Designing a nanobody against an NADH dehydrogenase assembly factor

The target is alphaproteobacterial NADH dehydrogenase [ubiquinone] 1 alpha subcomplex assembly factor 3: MVLDASPVLSFDKQYIQSYGDTGFKVSDKAYTTPIIVFPESIEKWVLDKENEFSIKNFNPLLELKNKPEILLLGCGKVAKLVPEEIRDIMRNQGIVVEPMGTGAACRTFNVLVLEERNVAAALLPIE

The starting binder is a nanobody (VHH): DVQLQASGGGSVQAGGSLRLSCVASQNIFEANNVGWYRQVPGSQRERVALIRNDRTKYAGSVEGRFTISRDNAKNSIYLQMNNLKPEDSAVYYCRAVVREPYWGQGTQVTVSS

Structure prediction before any mutation:
């Protein structure tokens, strides 16, 4: 008999199950591209080929009626420095950008969603 | 913005049936979650039926009596309610998640003894 004291994934919440060199598995679906994960949805992250730090990359966050408090930015293997201009634009919209390695972003997302925080994760695959 | 229009409510005697419809203003076939909720005055909205990725989940009190379905071509979701009971009386709301959640305006269902 196994006693289950662990948090239980809600049917309606996104849960990042795995990540690695083959991409992501989120809520029983596989993704091989960059993704943005919201508490109840997920989409492919379309990136500007000419500028990885273009503000246009963040339009999916900026277009929300209820913007997240925190954007977890999974930068791949390790965190990358995000230009101050981008941080300022997002902060002016009430969004704190937290760059980190993609693995850390995935794990932090799962914790914050279970805590019912208004969070999003924009994730590059680990290379 | 996604707008959802719920309809099909009305009055029916216990044991009767109703079919609720919810039409979206834009394509919802990529919605991660669609569903129906209900609310009795003075209570929180409660989950009735959900579809996510071809899987369904029902509240225990309606399982076997209610059937949720979706028709992506008509941009619609439905709730077939059979063997209705007075305790099913409520305002029924549809909900769809396209990046973030959207709600319909509600449709009243009243079941008399």
């Amino acid at each position: 008999m196994v006693l289950d004291a662990s948090p239980v994934l809600s049917f309606d919440k996104q849960y990042i199950q795995s990540y690695g060199d083959t991409g992501f598995k989120v809520s029983d679906k596989a993704y091989t591209t960059p993704i943005i994960v919201f508490p109840e949805s997920i989409e492919k992250w379309v990136l500007d080929k000419e500028n990885e730090f273009s503000i246009k990359n963040f339009n999916p966050l900026l277009e929300l009626k209820n913007k997240p408090e925190i954007l977890l930015l999974g930068c791949g293997k390790v965190a990358k420095l995000v230009p101050e201009e981008i941080r300022d634009i997002m902060r002016n919209q009430g969004i704190v950008v937290e760059p980190m390695g993609t693995g850390a972003a995935c794990r932090t997302f799962n914790v914050l969603v279970l805590e019912e925080r208004n969070v999003a994760a924009a994730l590059l695959p680990i290379e | 913005d996604v707008q959802l229009q719920a309809s099909g409510g009305g009055s029916v005697q216990a044991g009767g049936s109703l079919r609720l419809s919810c039409v979206a203003s834009q394509n919802i076939f990529e919605a991660n979650n669609v569903g129906w909720y209900r609310q009795v005055p003075g209570s929180q909205r409660e989950r009735v039926a959900l579809i996510r990725n071809d899987r369904t989940k029902y509240a225990g009190s309606v399982e076997g009596r209610f059937t949720i379905s979706r028709d992506n071509a008509k941009n619609s979701i439905y709730l077939q309610m059979n063997n209705l009971k007075p305790e099913d009386s409520a305002v029924y709301y549809c909900r769809a998640v396209v990046r973030e959640p959207y709600w319909g305006q509600g449709t009243q269902v009243t079941v008399s003894s």

The site spans a target loop carrying Phe11 and Asp12, a stretch from Phe38 to Glu43, and a helix and loop from Pro60 to Asn66. The binder's CDR2 gathers around target Phe11, CDR1 touches target Asp12 and Ser41, and CDR3 runs from target Glu40 to Asn66. Numbering is sequential along each chain and follows no antibody scheme.

All structures and binding outcomes here are computed predictions, with no measurements behind them. Each design makes substitutions in the incumbent, the best binder so far, and is compared with it.

1. Is p.Arg99Asn likely to gain or lose affinity for the target? It is predicted to lose a great deal. Binder Arg99, in CDR3, packs against target Phe38, Pro60 and Leu64, forms salt bridges with Glu43 and Glu63, and hydrogen-bonds through its backbone to Ser41. Short, neutral asparagine presumably cannot match that reach or charge, and the variant has no reliable pose.

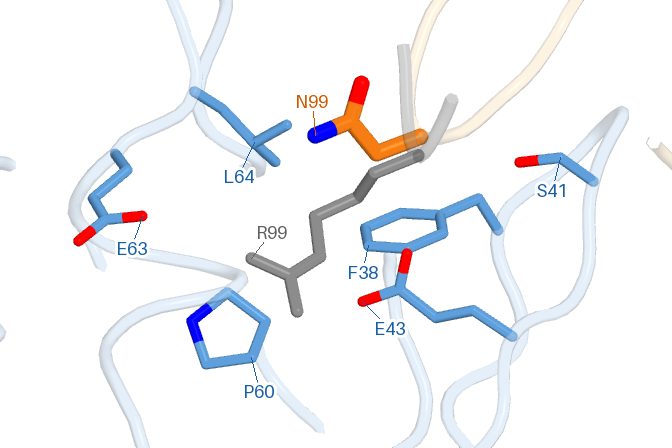
p.Arg99Asn near target Phe38, Glu43 and Glu63, with the old side chain gray, the new one orange and target residues blue. The close-ups each come from a single predicted structure, whose polar contacts are dashed; the description keeps to bonds found in a majority of the models.

2. After p.Phe29Asp/p.Lys57Glu/p.Arg99Asn, how well does the binder bind? The prediction is less well than before. Binder Phe29, in CDR1, has no steady target contact, while Lys57, in CDR2, rests on target Phe11. The variant cannot be placed with confidence. Losing Arg99 is a plausible cause, given design 1, though the substitutions arrive together.

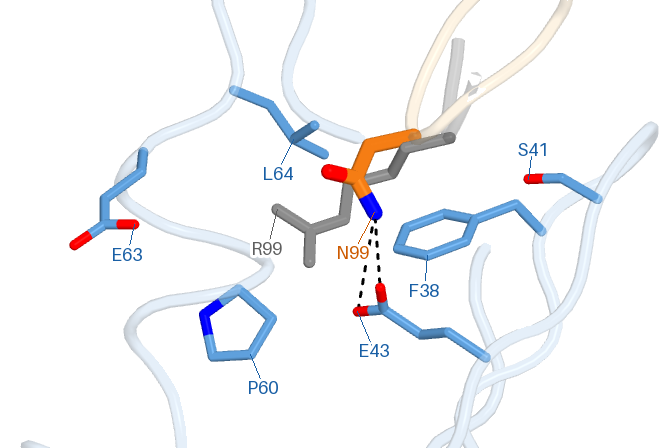
p.Arg99Asn beside target Phe38, Glu43, Glu63 and Leu64.

3. Does p.Leu50Met improve complementarity at the interface? No, predicted binding is about unchanged. Binder Leu50, in CDR2, packs on target Phe11. Flexible, similarly hydrophobic methionine keeps that contact and also reaches target Asp12, to no evident benefit. The incumbent stays.

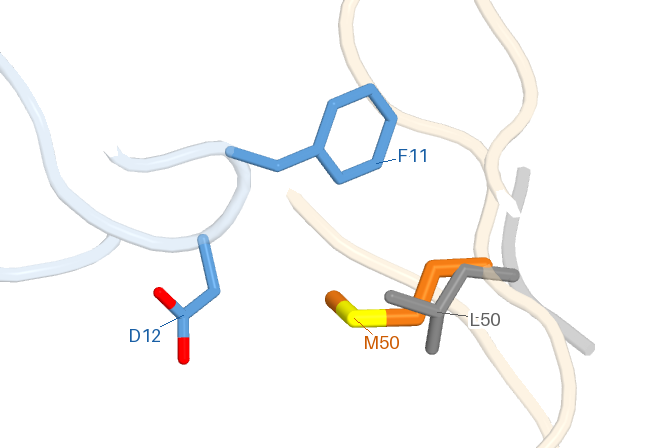
p.Leu50Met beside target Phe11 and Asp12.

4. What is the expected binding outcome of p.Arg99Lys? Diminished binding is expected. Lysine keeps the links to target Ser41, Glu43 and Leu64 but loses Phe38, Pro60 and Glu63. Elsewhere, binder Leu50 meets target Asp12, and binder Arg47 touches target Val8 while nearing the like-charged Lys13. Positive charge seems to do only part of the job, with arginine's broad guanidinium group supplying the rest.

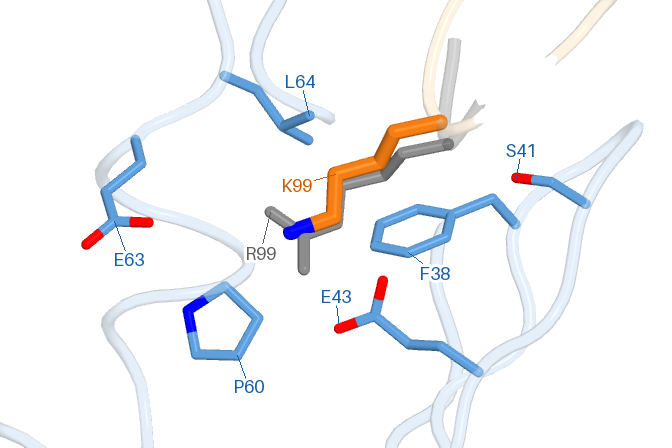
p.Arg99Lys among target Ser41, Glu43, Glu63 and Leu64.

5. Is p.Asn32Met a stronger or weaker binder than the incumbent? Neither: it is modelled as about on par and is not kept. At this CDR1 position, methionine packs on target Ser41 as asparagine does, so the amide appears dispensable in this pose. Binder Asn53 also comes to touch target Lys29.

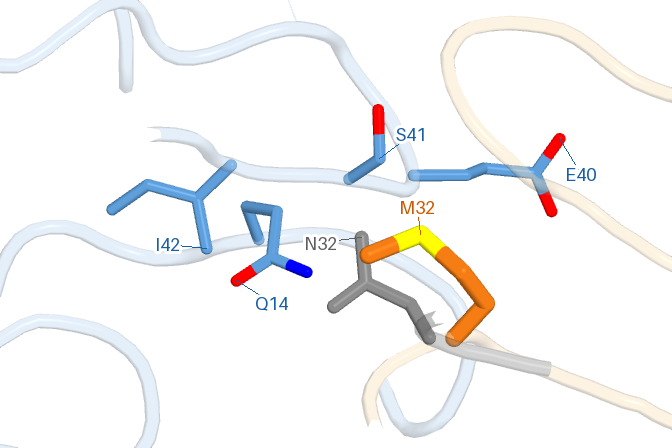
p.Asn32Met near target Glu40, Ser41 and Ile42.

6. Is p.Arg99Gln likely to gain or lose affinity? A large loss is predicted, and no dependable pose emerges. Glutamine is longer than asparagine but still neutral, so it cannot replace the salt bridges to target Glu43 and Glu63.

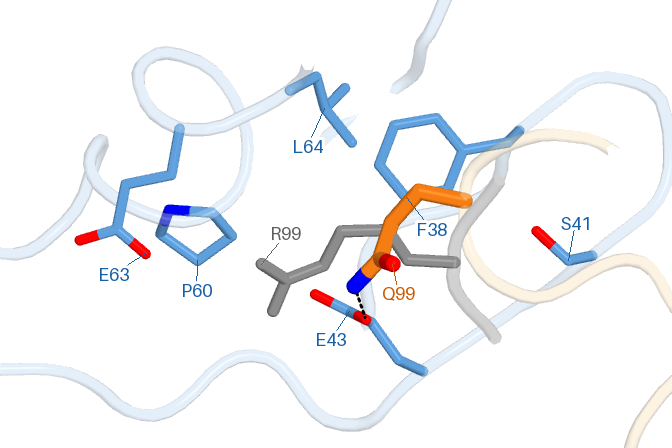
p.Arg99Gln near target Glu43, Pro60 and Glu63.

7. After p.Asn32Ser/p.Val97Asn/p.Pro101Val, how well does the binder bind? It is expected to bind less well. In the incumbent, Asn32 lies against target Ser41, while in CDR3 Val97 packs on target Glu40 and Pro101 only grazes it. The variant's placement is uncertain, so contacts cannot show which substitution is responsible.

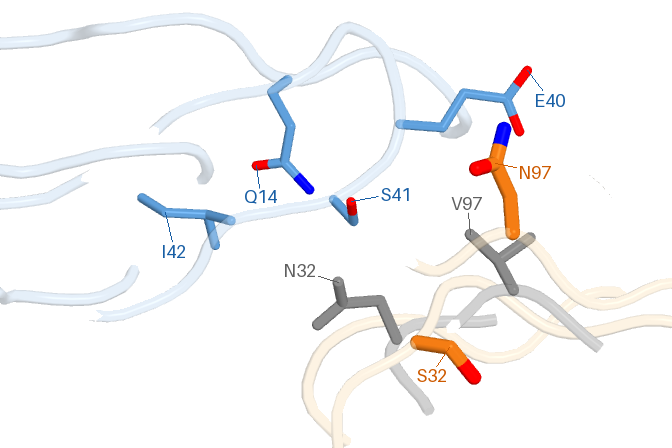
p.Val97Asn and p.Asn32Ser near target Glu40 and Ser41.

8. Does p.Arg99His improve complementarity with the target? No, predicted binding worsens sharply, with no trustworthy pose. Histidine offers a flat ring, but it is shorter than arginine and mostly uncharged at neutral pH, probably a poor partner for target Glu43 and Glu63.

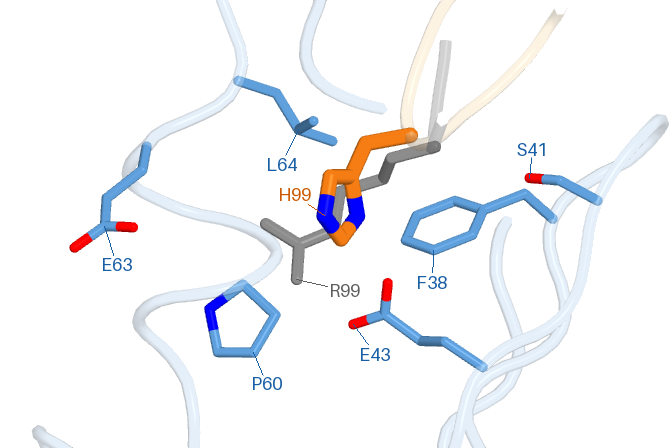
p.Arg99His near target Phe38, Glu43 and Glu63.

9. What is the expected binding outcome of p.Lys57Asn? Binding is expected to stay about the same, so the incumbent stands. Asparagine packs on target Phe11 as lysine does, and binder Asn53 picks up target Lys29. This contact with the aromatic ring apparently needs no positive charge.

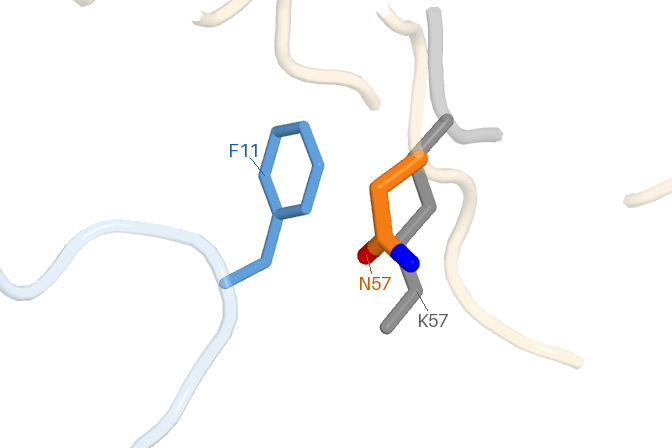
p.Lys57Asn beside target Phe11.

10. Is p.Arg99Glu a stronger or weaker binder than the incumbent? It is predicted to be much weaker and cannot be positioned reliably. In the incumbent's pose, the new carboxylate would face target Glu43 and Glu63, likely turning attraction into repulsion.

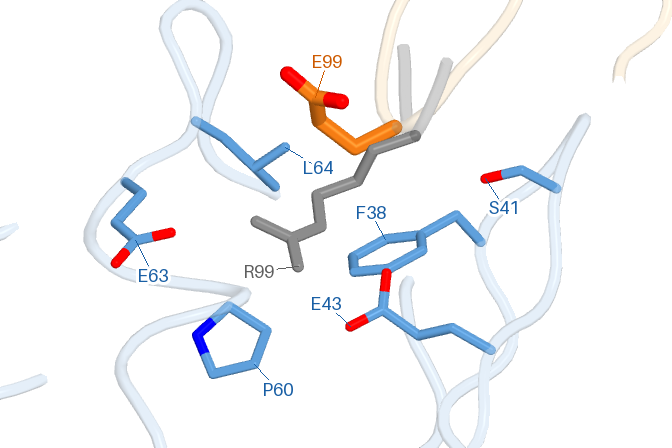
p.Arg99Glu laid onto the earlier design's pose, near target Glu43 and Glu63.

11. Is p.Phe29Asp/p.Leu50Met/p.Lys57Glu likely to gain or lose affinity? It is predicted to gain, and it becomes the incumbent. Binder Asp29 still makes no steady contact, Met50 packs on target Phe11 and Asp12, and Glu57 stays against Phe11. Binder Asn32 gains hydrogen bonds to target Ser41 and the Ile42 backbone, while binder Asn33 loses its bond to the target Asp12 backbone. Since p.Leu50Met alone makes little difference, the gain may come from the other substitutions or from the combination.

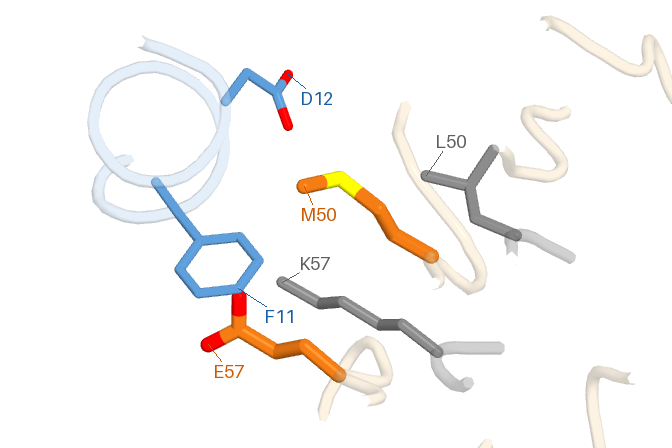
p.Leu50Met and p.Lys57Glu beside target Phe11 and Asp12.

12. After p.Asn32Gln/p.Asn33Gln/p.Arg99Pro, how well does the binder bind? Far less well, by prediction, and its pose is unresolved. The substitutions lengthen binder Asn32, which bonds to target Ser41 and Ile42, and Asn33, which skims target Asp12 and Glu40. Proline also removes Arg99's charge and constrains the CDR3 backbone. That could suffice, but the effects are not separated.

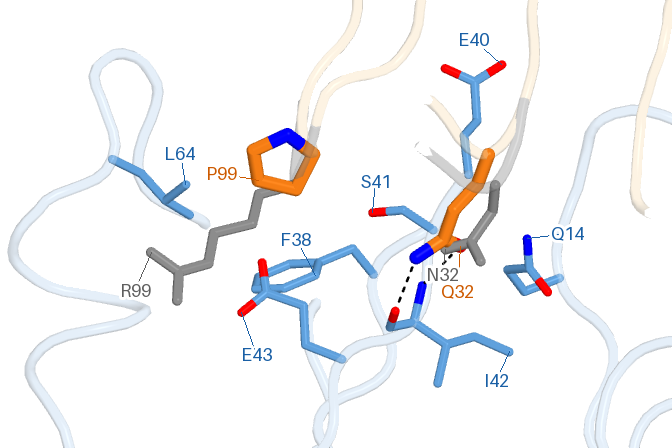
p.Arg99Pro and p.Asn32Gln near target Phe38, Ser41, Ile42 and Glu43.

13. Does p.Arg99Asn improve complementarity in the current incumbent? No, modelled binding worsens greatly, again without a credible pose. The substitutions adopted in design 11 evidently cannot make up for losing arginine's packing and its salt bridges to target Glu43 and Glu63.

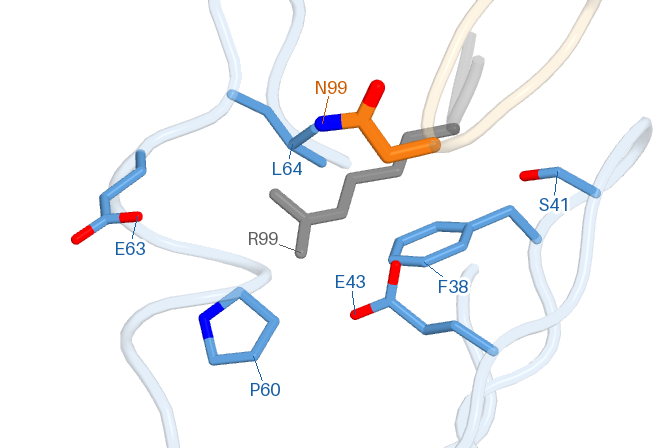
p.Arg99Asn among target Phe38, Glu43, Pro60 and Glu63.

14. What is the expected binding outcome of p.Val34Gln? Greatly improved binding is expected, and this design becomes the incumbent. Neither residue at this CDR1 position steadily touches the target, but its neighbors change. The binder Ala31 backbone now hydrogen-bonds to target Gln14. Binder Asn33 regains its bond to the target Asp12 backbone and pairs backbone to backbone with target Glu40, while Asn32 gives up its hydrogen bond to target Ser41. Glutamine may act indirectly, by favoring a loop shape that fits the site.

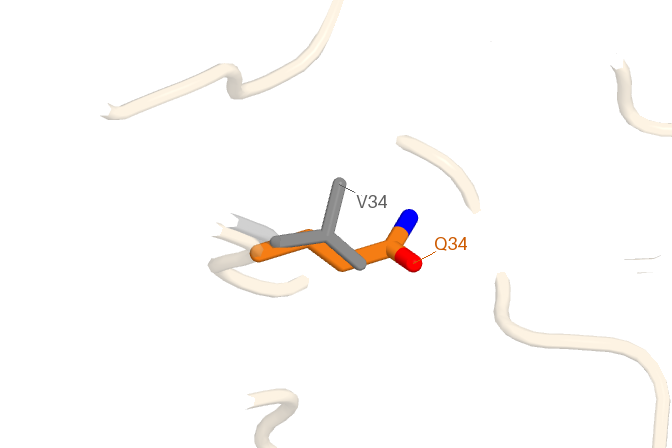
p.Val34Gln, with no target residue close enough to be drawn.

15. Is p.Asn33Phe/p.Arg52Gly/p.Asn53Asp a stronger or weaker binder than the incumbent? It is computed to be far weaker. Binder Phe33 packs on target Phe11 and Asp12 but lacks asparagine's hydrogen bonds to Asp12 and Glu40. In CDR2, Gly52 forfeits arginine's bonds to the backbone of target Phe11 and Lys13, while Asp53 turns a faint contact with target Lys29 into a salt bridge. The pose shifts, and binder Ala31 and Asn32 lose their hydrogen bonds too. The new contacts seemingly cannot repay these combined losses.

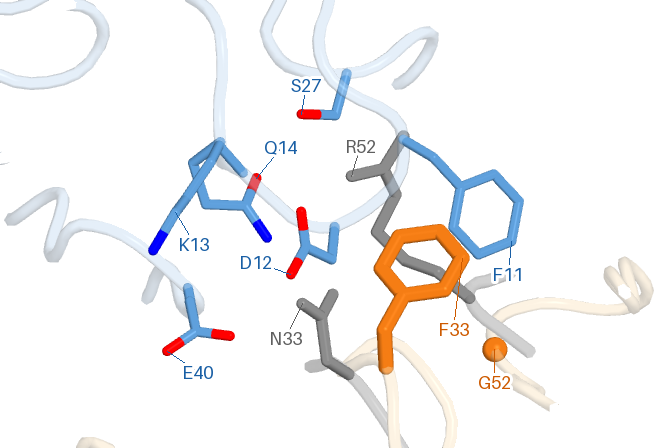
p.Asn33Phe and p.Arg52Gly near target Phe11, Asp12, Lys13 and Glu40.

16. Is p.Asn33Arg/p.Val97Ser/p.Val98Arg likely to gain or lose affinity? A large loss is predicted. Binder Arg33 keeps the backbone pairing with target Glu40 and trades asparagine's other hydrogen bonds for salt bridges to Asp12 and Glu40. Ser97 adds a hydrogen bond to target Glu40, and Arg98, like valine, only brushes target Ser41. Binder Met50 loses target Asp12, and binder Glu57 moves near that like charge. These largely favorable-looking contacts do not readily explain so big a drop.

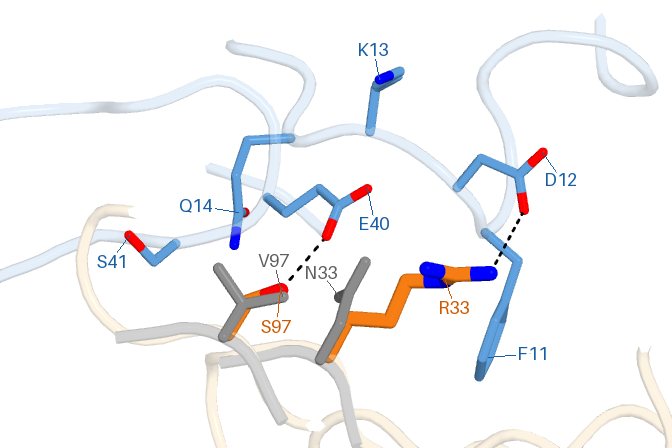
p.Asn33Arg and p.Val97Ser near target Asp12 and Glu40.

17. After p.Ala31Leu/p.Asn53Tyr/p.Arg99Pro, how well does the binder bind? It is predicted to bind much less well. Binder Leu31 keeps the backbone bond to target Gln14 and adds packing on Val26, Ser27, Lys29, Tyr31 and Ile42. Binder Tyr53 lies against target Asp28 and Lys29. Pro99, however, retains only target Phe38 and Leu64. The missing salt bridges are a plausible cause, though any of the substitutions may contribute.

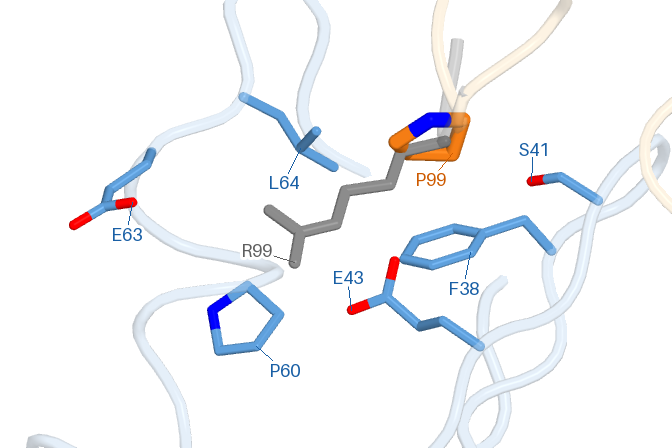
p.Arg99Pro near target Phe38, Glu43, Glu63 and Leu64.

18. Does p.Ala31Leu improve complementarity with the target? No, predicted binding worsens greatly. Binder Leu31 loses the backbone bond to target Gln14 and makes no steady contact, while binder Asn33 loses its backbone pairing and packing with target Glu40. Leucine does pack in design 17, so it is not simply excluded, but its bulk may unsettle the CDR1 arrangement that alanine allows.

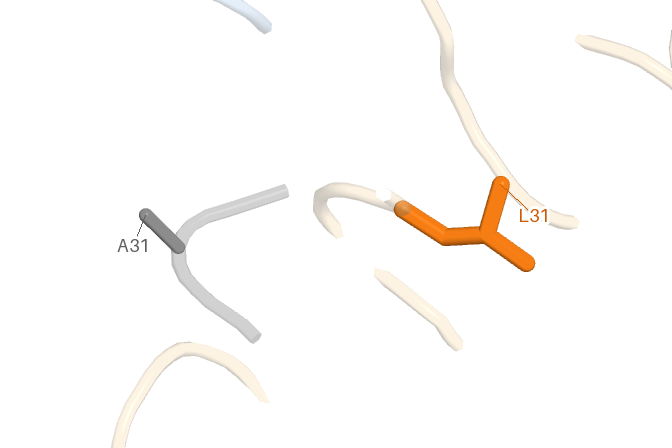
p.Ala31Leu with the old binder laid onto the new pose and no target residue close enough to be drawn.

The best binder overall is design 14, carrying p.Phe29Asp/p.Val34Gln/p.Leu50Met/p.Lys57Glu. It has a confidently modelled interface and is predicted to bind far better than the start: DVQLQASGGGSVQAGGSLRLSCVASQNIDEANNQGWYRQVPGSQRERVAMIRNDRTEYAGSVEGRFTISRDNAKNSIYLQMNNLKPEDSAVYYCRAVVREPYWGQGTQVTVSS

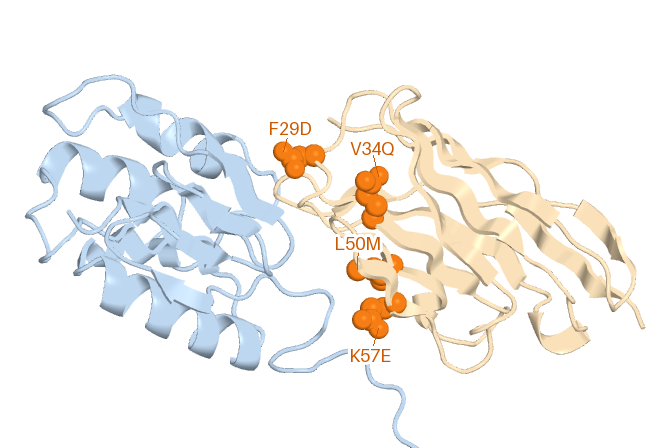
The final complex, with the target pale blue, the binder pale orange and side chains that differ from the start as orange spheres.

The predictions most clearly favor arginine at binder position 99, long enough to pack on target Phe38, Pro60 and Leu64 and charged to meet Glu43 and Glu63. Lysine falls short, and asparagine, glutamine, histidine and glutamate fare far worse. In CDR1, they favor small Ala31 and glutamine at position 34, which appears to help its neighbors hydrogen-bond to target Asp12, Gln14 and Glu40. Asn33 and Arg52, which bond to the target backbone, look worth keeping, although they are only replaced in combination.

Around target Phe11 there is more latitude: leucine or methionine serves at binder position 50, and position 57 keeps its contact whether positive, neutral or negative. Asp29, Met50 and Glu57 are supported as a set. Binder Arg47 pairs with target Asp12, Arg95 with target Glu40, and Glu100 with the backbone of target Lys65 and Asn66, but none is tested. The predictions argue against replacing Arg99, putting bulky leucine at position 31, or trading the CDR1 hydrogen bonds for extra packing or salt bridges.